# Designing a helical minibinder against a nuclear transport factor 2 family protein

A binder for this site must cover exposed hydrophobic side chains while accommodating the charges and backbone groups around them. The target is a nuclear transport factor 2 family protein from Myxococcia, and the binder is a 91-residue miniprotein that meets it with its second and third helices. All structures and binding outcomes here come from computation, not experiment.

Target sequence: MEMKNRIQDVASVRAVLDGYVKGSAGDVELLRSVFHPDATMNGYFSGHLGIGSPEPFFAEVAKLDASAPSEHYHAEIEAIEVIGDVATATLVETGFLASDFVDFFHLIRVDGEWKIISKTYYQAS

Starting binder sequence: GEELIKAAYDIIYEIEKAENQKEFKKARRAAEDKLYEVKLKIREMYRSGEIDEEEFEELLEERDEATEEYMEIGDEGFEKIERLEEERRRR

Predicted starting complex, target first:
Amino acid sequence: MEMKNRIQDVASVRAVLDGYVKGSAGDVELLRSVFHPDATMNGYFSGHLGIGSPEPFFAEVAKLDASAPSEHYHAEIEAIEVIGDVATATLVETGFLASDFVDFFHLIRVDGEWKIISKTYYQAS
Amino acid sequence: GEELIKAAYDIIYEIEKAENQKEFKKARRAAEDKLYEVKLKIREMYRSGEIDEEEFEELLEERDEATEEYMEIGDEGFEKIERLEEERRRR
Repeated sequence: MEMKNRIQDVASVRAVLDGYVKGSAGDVELLRSVFHPDATMNGYFSGHLGIGSPEPFFAEVAKLDASAPSEHYHAEIEAIEVIGDVATATLVETGFLASDFVDFFHLIRVDGEWKIISKTYYQAS
Repeated sequence: GEELIKAAYDIIYEIEKAENQKEFKKARRAAEDKLYEVKLKIREMYRSGEIDEEEFEELLEERDEATEEYMEIGDEGFEKIERLEEERRRR
């Protein structure tokens, strides 16, 4: 029972992260859909601390050509941990906006759906 | 090194020439790919011993500054294209 529930939840969280990856290539509607409306996005971008709404990130994605993704983009889900209705996940993105990132996600299940509630990221040189 | 950074800036400034969304997004993708290729080249030069750690960090900083310029030029260019398309729809 518990193992079957965890397997299903991990698959659901993975699907959310897959949606993030596909959406971040330029499909803003999809990208927005995997975030909770009150989600936060936090990290240093080019040395400048940002804490708050992911809306500036969505605006950047809207400027991308989803039909011709970067030839250098790659993403790998490094970890997913689910406990009850909350989860953590780690994603490594290379070649996004000419940079590399490690993203730490927190997710929560709300009304039967898993959503990203926070993304805290590290931009590598 | 200096030639790598200059080549990146040349491609970044091509974004300003775009007159529609198709041209803008194409130019922006080209600049993005070039900036990343420069990053990879700098890493290879360090890995091979062609440059030392100080030169490596300096070149990466210059590339990162070019990436910031890319983002700013992209924002300004996107706003310009949106205004041009809005004006066309009003006529």

Each design modifies the best design so far and is compared with it. Replaced residues always belong to the binder, and the partners they contact belong to the target.

## The polar face of helix 2

The first design is Arg28Phe + Arg29Lys + Tyr36Phe + Arg43Gly. Arg28 forms a salt bridge with target Glu60, Arg29 hydrogen-bonds to the backbone of Asp65 and Ala68, and Tyr36 and Arg43 both engage Asp100. The combination is computed to be strongly unfavorable. No reliable complex emerges, possibly because several polar anchors disappear together.

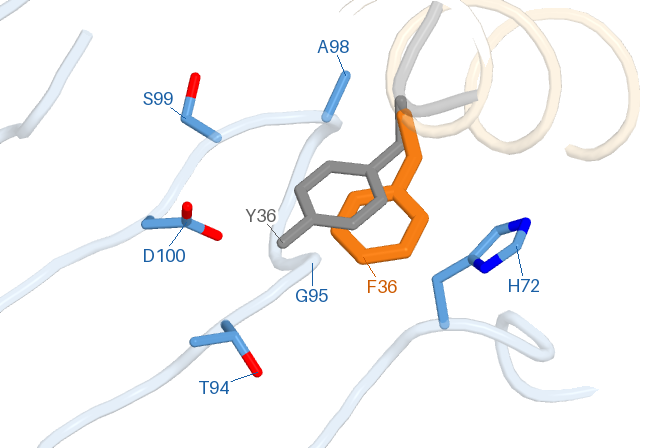
Tyr36Phe, overlaid on the earlier pose near target His72 and Asp100, with the old side chain gray, the new one orange and target residues blue. Dashes in these pictures mark polar contacts in a single prediction; the discussion ignores those that don't recur across predictions.

Glu37Arg + Lys39His + Leu60Trp + Phe78Tyr follows. Glu37 hydrogen-bonds to target His72, Lys39 pairs with Asp100 and binds the C-terminal backbone, Leu60 grazes Ser125, and Phe78 rests against Lys63. By the model, this design is far less likely to bind. Trp60 and Tyr78 contact Ser125 and Lys63, but Arg37 hardly reaches His72, and His39 offers Asp100 only a hydrogen bond. The weakened polar network may be responsible.

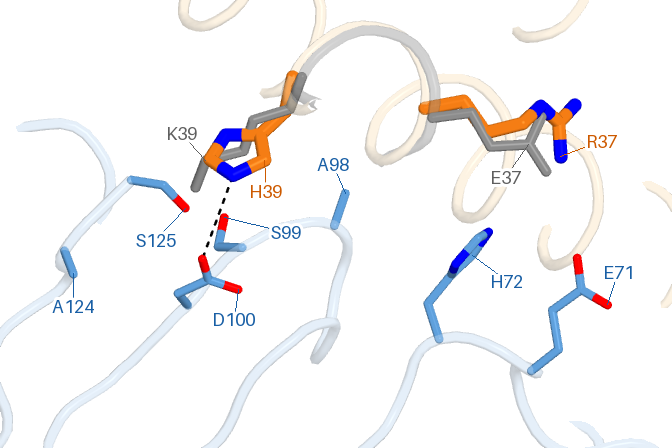
Lys39His and Glu37Arg with target His72, Asp100 and Ser125.

## Helix 3 and the surface around target Phe45

Thr67Leu + Glu68Gln + Met71Phe + Asp75Ser alters helix 3. Thr67 skims target residues 97 to 99, Glu68 touches Ser46, and Met71 covers Phe45, Glu60 and Leu97. Asp75 pairs with Lys63 but lies near the like-charged Glu60. The set is computed to be favorable and becomes the best design so far. Leu67 and Phe71 both contact Phe45, Ser75 hydrogen-bonds to Lys63, and Gln68 brushes His48, although binder Lys39 loses its salt bridge. Better hydrophobic coverage and less repulsion are plausible reasons, but no one replacement can be credited.

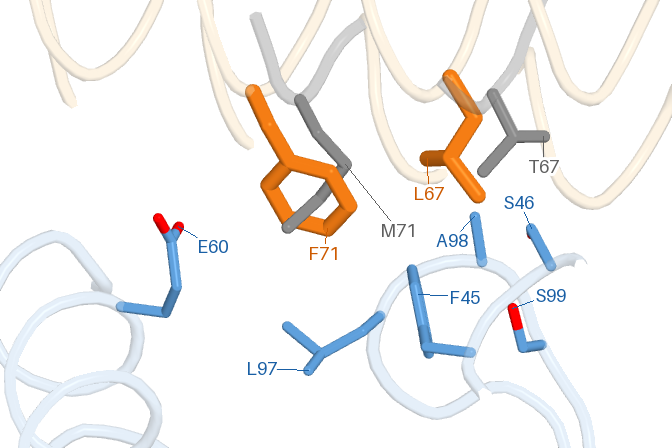
Met71Phe and Thr67Leu with target Phe45, Glu60 and Leu97.

Phe71Arg replaces the ring lying against target Phe45 and Glu60. The result is far less likely to bind, by the model. Arg71 still touches Phe45 and adds hydrogen bonds to Ser46 and the Leu97 backbone. These probably do not repay the cost of moving a charge out of water onto a hydrophobic patch.

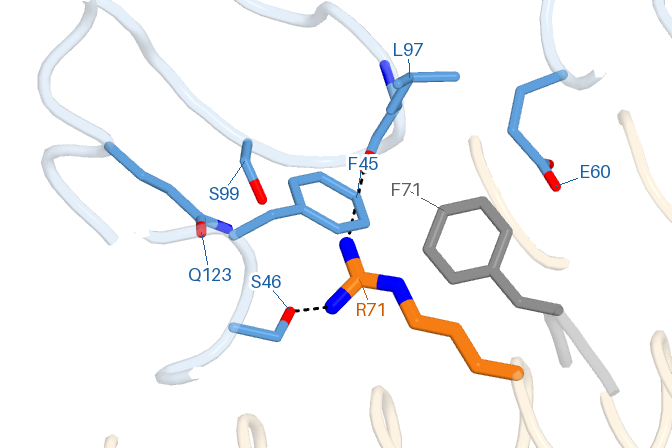
Phe71Arg with target Phe45, Ser46 and Leu97.

## Contacts along both helices

In Tyr36Phe + Asp64Ala + Leu67Ser + Phe78Leu, the original tyrosine spans target His72, Gly95 and residues 98 to 100, hydrogen-bonding to Asp100. The other three residues touch Ser46, Phe45 and Lys63, respectively. The change is computed to be highly unfavorable, and the binder's position becomes uncertain. Losing the tyrosine hydroxyl and some hydrophobic bulk could both contribute.

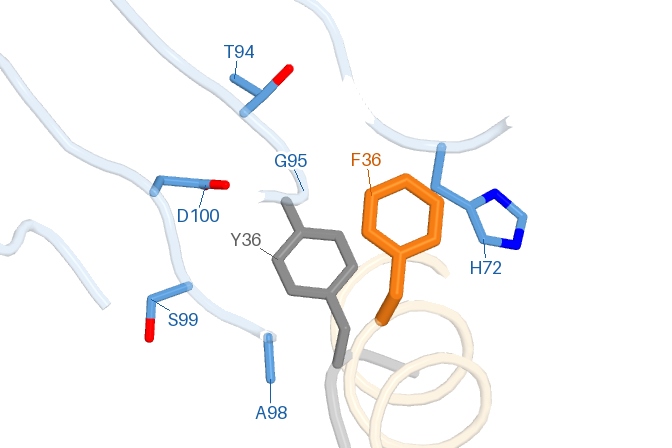
Tyr36Phe with target His72, Gly95 and Asp100.

Asp33Asn neutralizes a helix 2 residue that hydrogen-bonds to target Ser70 and lies against His72. Predicted binding is essentially unchanged, and the replacement is not kept. Asn33 retains both contacts, suggesting that they do not need a charge.

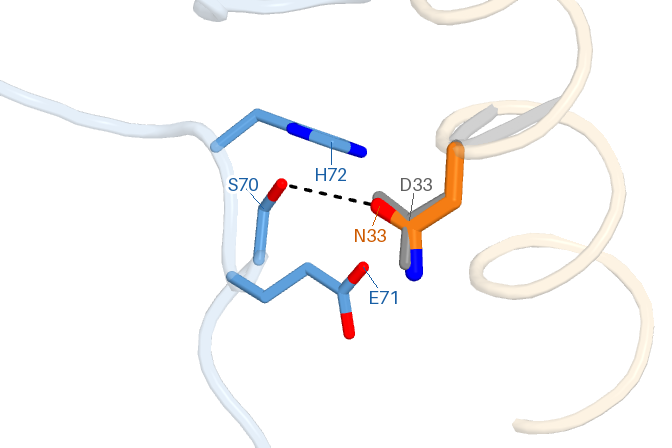
Asp33Asn with target Ser70, Glu71 and His72.

Arg29Ser + Glu32Pro + Asp33Asn + Asp64Ser comes next. Arg29 grips the target loop from Ala68 to Ser70, Glu32 contacts Leu97 and Ala98, Asp33 binds Ser70, and Asp64 touches Ser46. The model finds this design much less likely to bind and cannot place it reliably. Proline may distort helix 2, and serine lacks arginine's reach, but their effects cannot be separated.

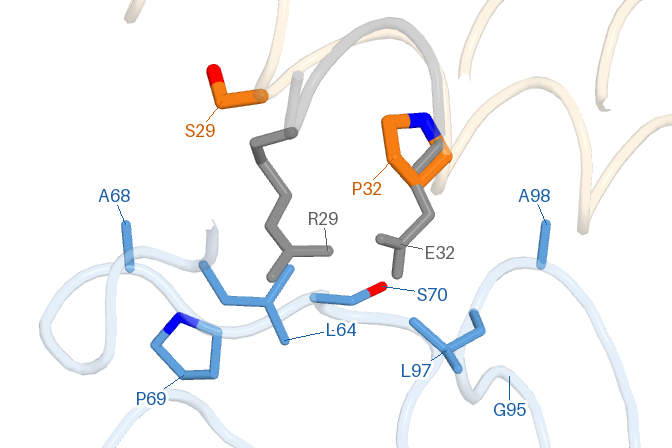
Glu32Pro and Arg29Ser, overlaid on the earlier pose near target Ala68, Pro69, Ser70 and Leu97.

Arg28Asn removes an arginine that pairs with target Glu60 while pressing against the positively charged Lys63. By the model, the design is more likely to bind, and it becomes the best design so far. Asn28 hydrogen-bonds to the Lys63 backbone, while binder Phe71 gains contact with Leu97 and Phe78 with Ala62. Relief of repulsion and closer packing appear to outweigh the lost salt bridge.

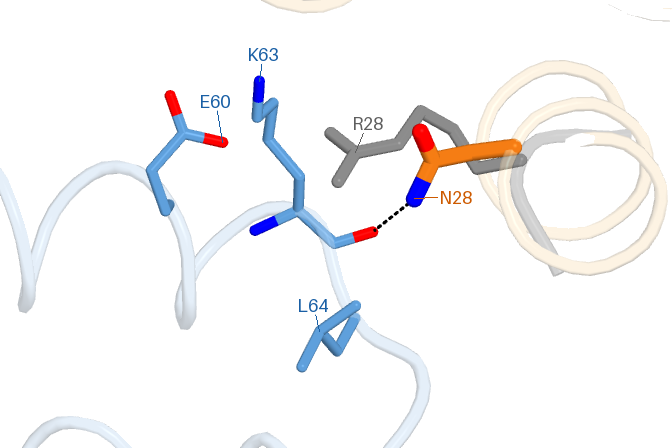
Arg28Asn with target Glu60, Lys63 and Leu64.

## The target loop from Leu97 to Ser99 and its surroundings

Asn28Gln + Tyr36Asn + Leu67Thr + Phe71Met alters the residue bonded to the target Lys63 backbone, the tyrosine spanning His72 and Asp100, a leucine skimming this loop, and the ring over Phe45. It is computed to be very unfavorable. Gln28 loses the backbone bond, and Asn36 keeps His72 and Gly95 but no longer reaches Asp100. Thr67 and Met71 restore starting residues. The losses in hydrogen bonding and aromatic coverage probably add up.

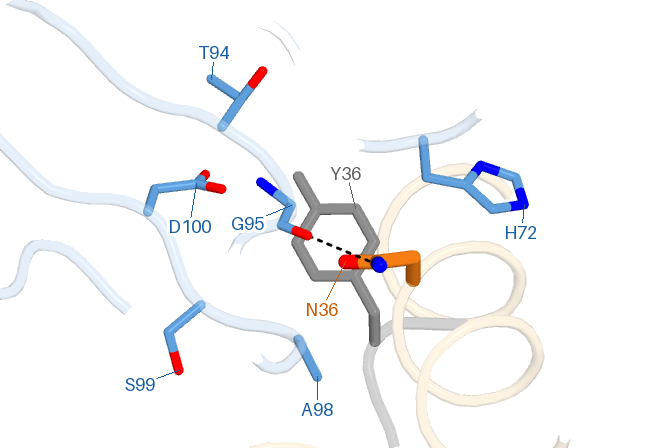
Tyr36Asn with target His72, Gly95 and Asp100.

Glu32Gln changes a residue that contacts target Leu97 and Ala98 and hydrogen-bonds to the Leu97 backbone. The computed effect is neutral, so Glu32 stays. Gln32 retains only the packing against Leu97, which suggests that the hydrogen bond contributes little.

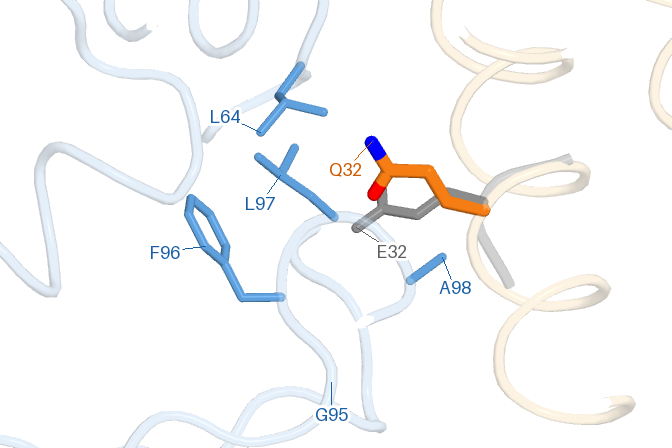
Glu32Gln with target Leu97 and Ala98.

Tyr36Asn + Lys39Tyr + Phe71Arg + Phe78Trp replaces both residues that bind target Asp100, the ring over Phe45 and the ring against Ala62 and Lys63. This design is less likely to bind, by the model. Neither Asn36 nor Tyr39 engages Asp100, Arg71 again makes hydrogen bonds beside Phe45, and Trp78 keeps only Lys63. The contacts do not explain why the penalty is milder than for Phe71Arg alone, which was tested on an earlier background.

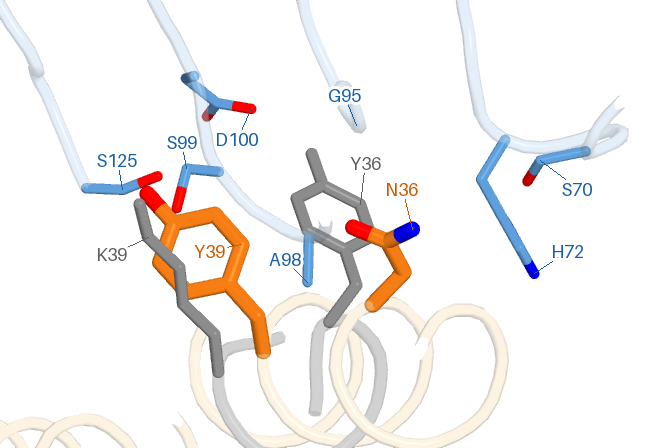
Tyr36Asn and Lys39Tyr with target His72, Asp100 and Ser125.

## The interface rim and adjoining positions

Lys25Glu reverses the charge of a helix 2 residue that lies along target Lys63, Leu64 and Asp65 and bonds to the Leu64 backbone. The design is about as likely to bind, by the model, and is not adopted. Glu25 touches only the like-charged Asp65, and binder Asn28 loses its backbone bond. Small packing gains elsewhere may compensate.

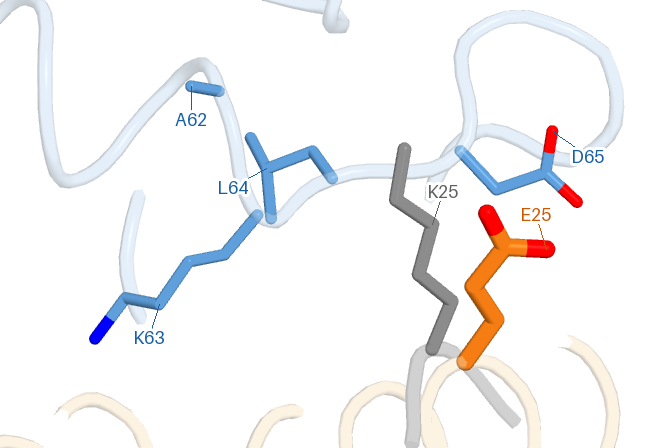
Lys25Glu with target Lys63, Leu64 and Asp65.

Leu35Lys + Tyr36Gln + Gln68Phe + Phe78Tyr affects a slight contact with target Ala98, the tyrosine's broad footprint, and contacts with Ser46, Ala62 and Lys63. The set is computed to be strongly unfavorable and yields no dependable complex. Losing Tyr36 is a plausible cause, though it is not tested separately.

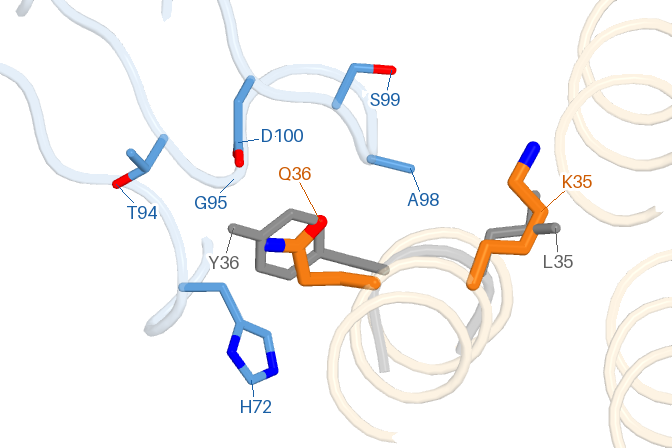
Tyr36Gln and Leu35Lys with target His72, Ala98 and Asp100.

Arg29Leu + Tyr36His + Phe71Lys + Gly74Tyr replaces the contacts with the target Ala68 backbone, Asp100 and Phe45, along with a glycine just within reach of Lys63. By the model, binding is far less likely, and no pose is well defined. Lysine may suit the hydrophobic patch as poorly as arginine, but any of the replacements could contribute.

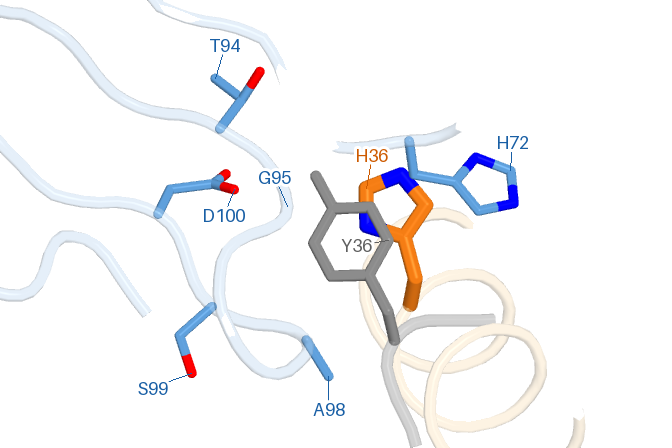
Tyr36His with target His72, Gly95 and Asp100.

Asp33Asn, now on the Asn28 background, again changes the partner of target Ser70 and His72. It is computed to be neutral and is not retained. Both contacts persist, while binder Arg29 gains a backbone bond to Asp65 and Tyr36 loses one to Gly95, perhaps an even exchange.

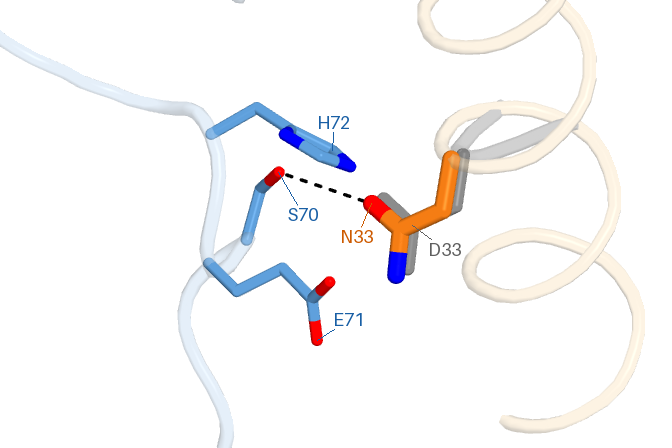
Asp33Asn with target Ser70, Glu71 and His72.

Gly74Tyr alone puts a large ring on helix 3 where glycine only grazes target Lys63. The replacement is computed to be highly unfavorable. Tyr74 contacts Lys63, but binder Phe24 and Lys25 lose their contacts with it, and Lys25 also loses its bond to Leu64. The ring probably crowds helix 2 away from this part of the target.

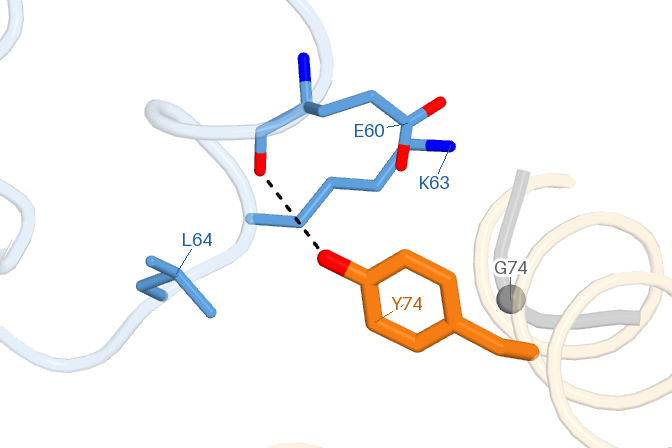
Gly74Tyr with target Glu60, Lys63 and Leu64.

Asp64Gln changes a helix 3 residue that now has no consistent target partner. Predicted binding stays about the same, and Asp64 is kept. Gln64 only brushes target Ser46 and Gln123, consistent with a peripheral position.

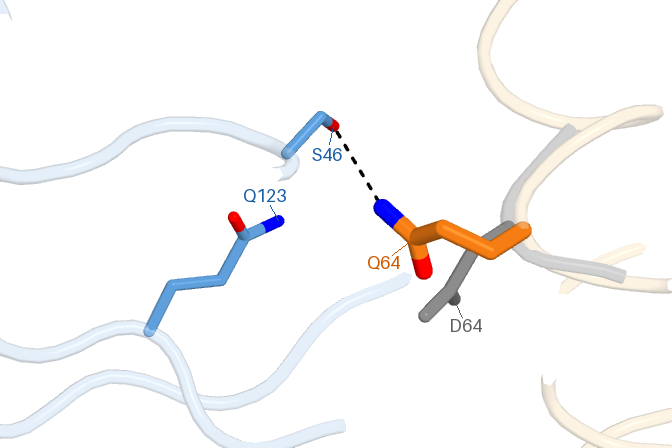
Asp64Gln with target Ser46 and Gln123.

## What the target wants from a binder

The best design overall carries Arg28Asn + Thr67Leu + Glu68Gln + Met71Phe + Asp75Ser. It has a confidently modelled interface and is predicted to be more likely to bind than the starting design.

Final binder sequence: GEELIKAAYDIIYEIEKAENQKEFKKANRAAEDKLYEVKLKIREMYRSGEIDEEEFEELLEERDEALQEYFEIGSEGFEKIERLEEERRRR

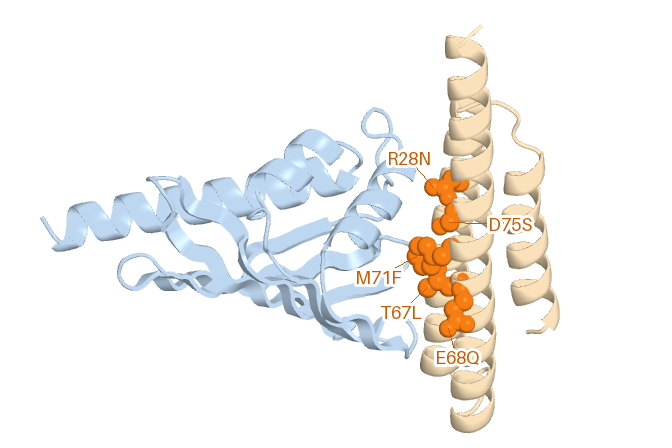
The final complex, with the target pale blue, the binder pale orange and side chains that differ from the start shown as orange spheres.

On binder helix 3, the predictions favor a hydrophobic residue at position 71, with phenylalanine covering target Phe45 and Leu97. Leu67, Gln68 and Ser75 are favored as a group with it. Around target Lys63, the favored arrangement is uncharged: Asn28 and Ser75 make hydrogen bonds, Phe78 packs alongside, and Gly74 leaves room.

On helix 2, Tyr36 offers a broad ring and a hydroxyl for target Asp100, Lys39 adds a salt bridge and bonds to the C-terminal backbone, and Arg29 and Glu37 supply further hydrogen bonds. Designs replacing these residues all fare worse in the model, though always with other replacements present. Binder positions 25, 32, 33 and 64 tolerate the single polar replacements tried.

The predictions argue against a positive charge at binder position 28 or 71, a bulky ring at 74 and, less certainly, proline within helix 2. An added hydrogen bond or salt bridge seems worthwhile here only if its charge and size also suit the neighboring target residues.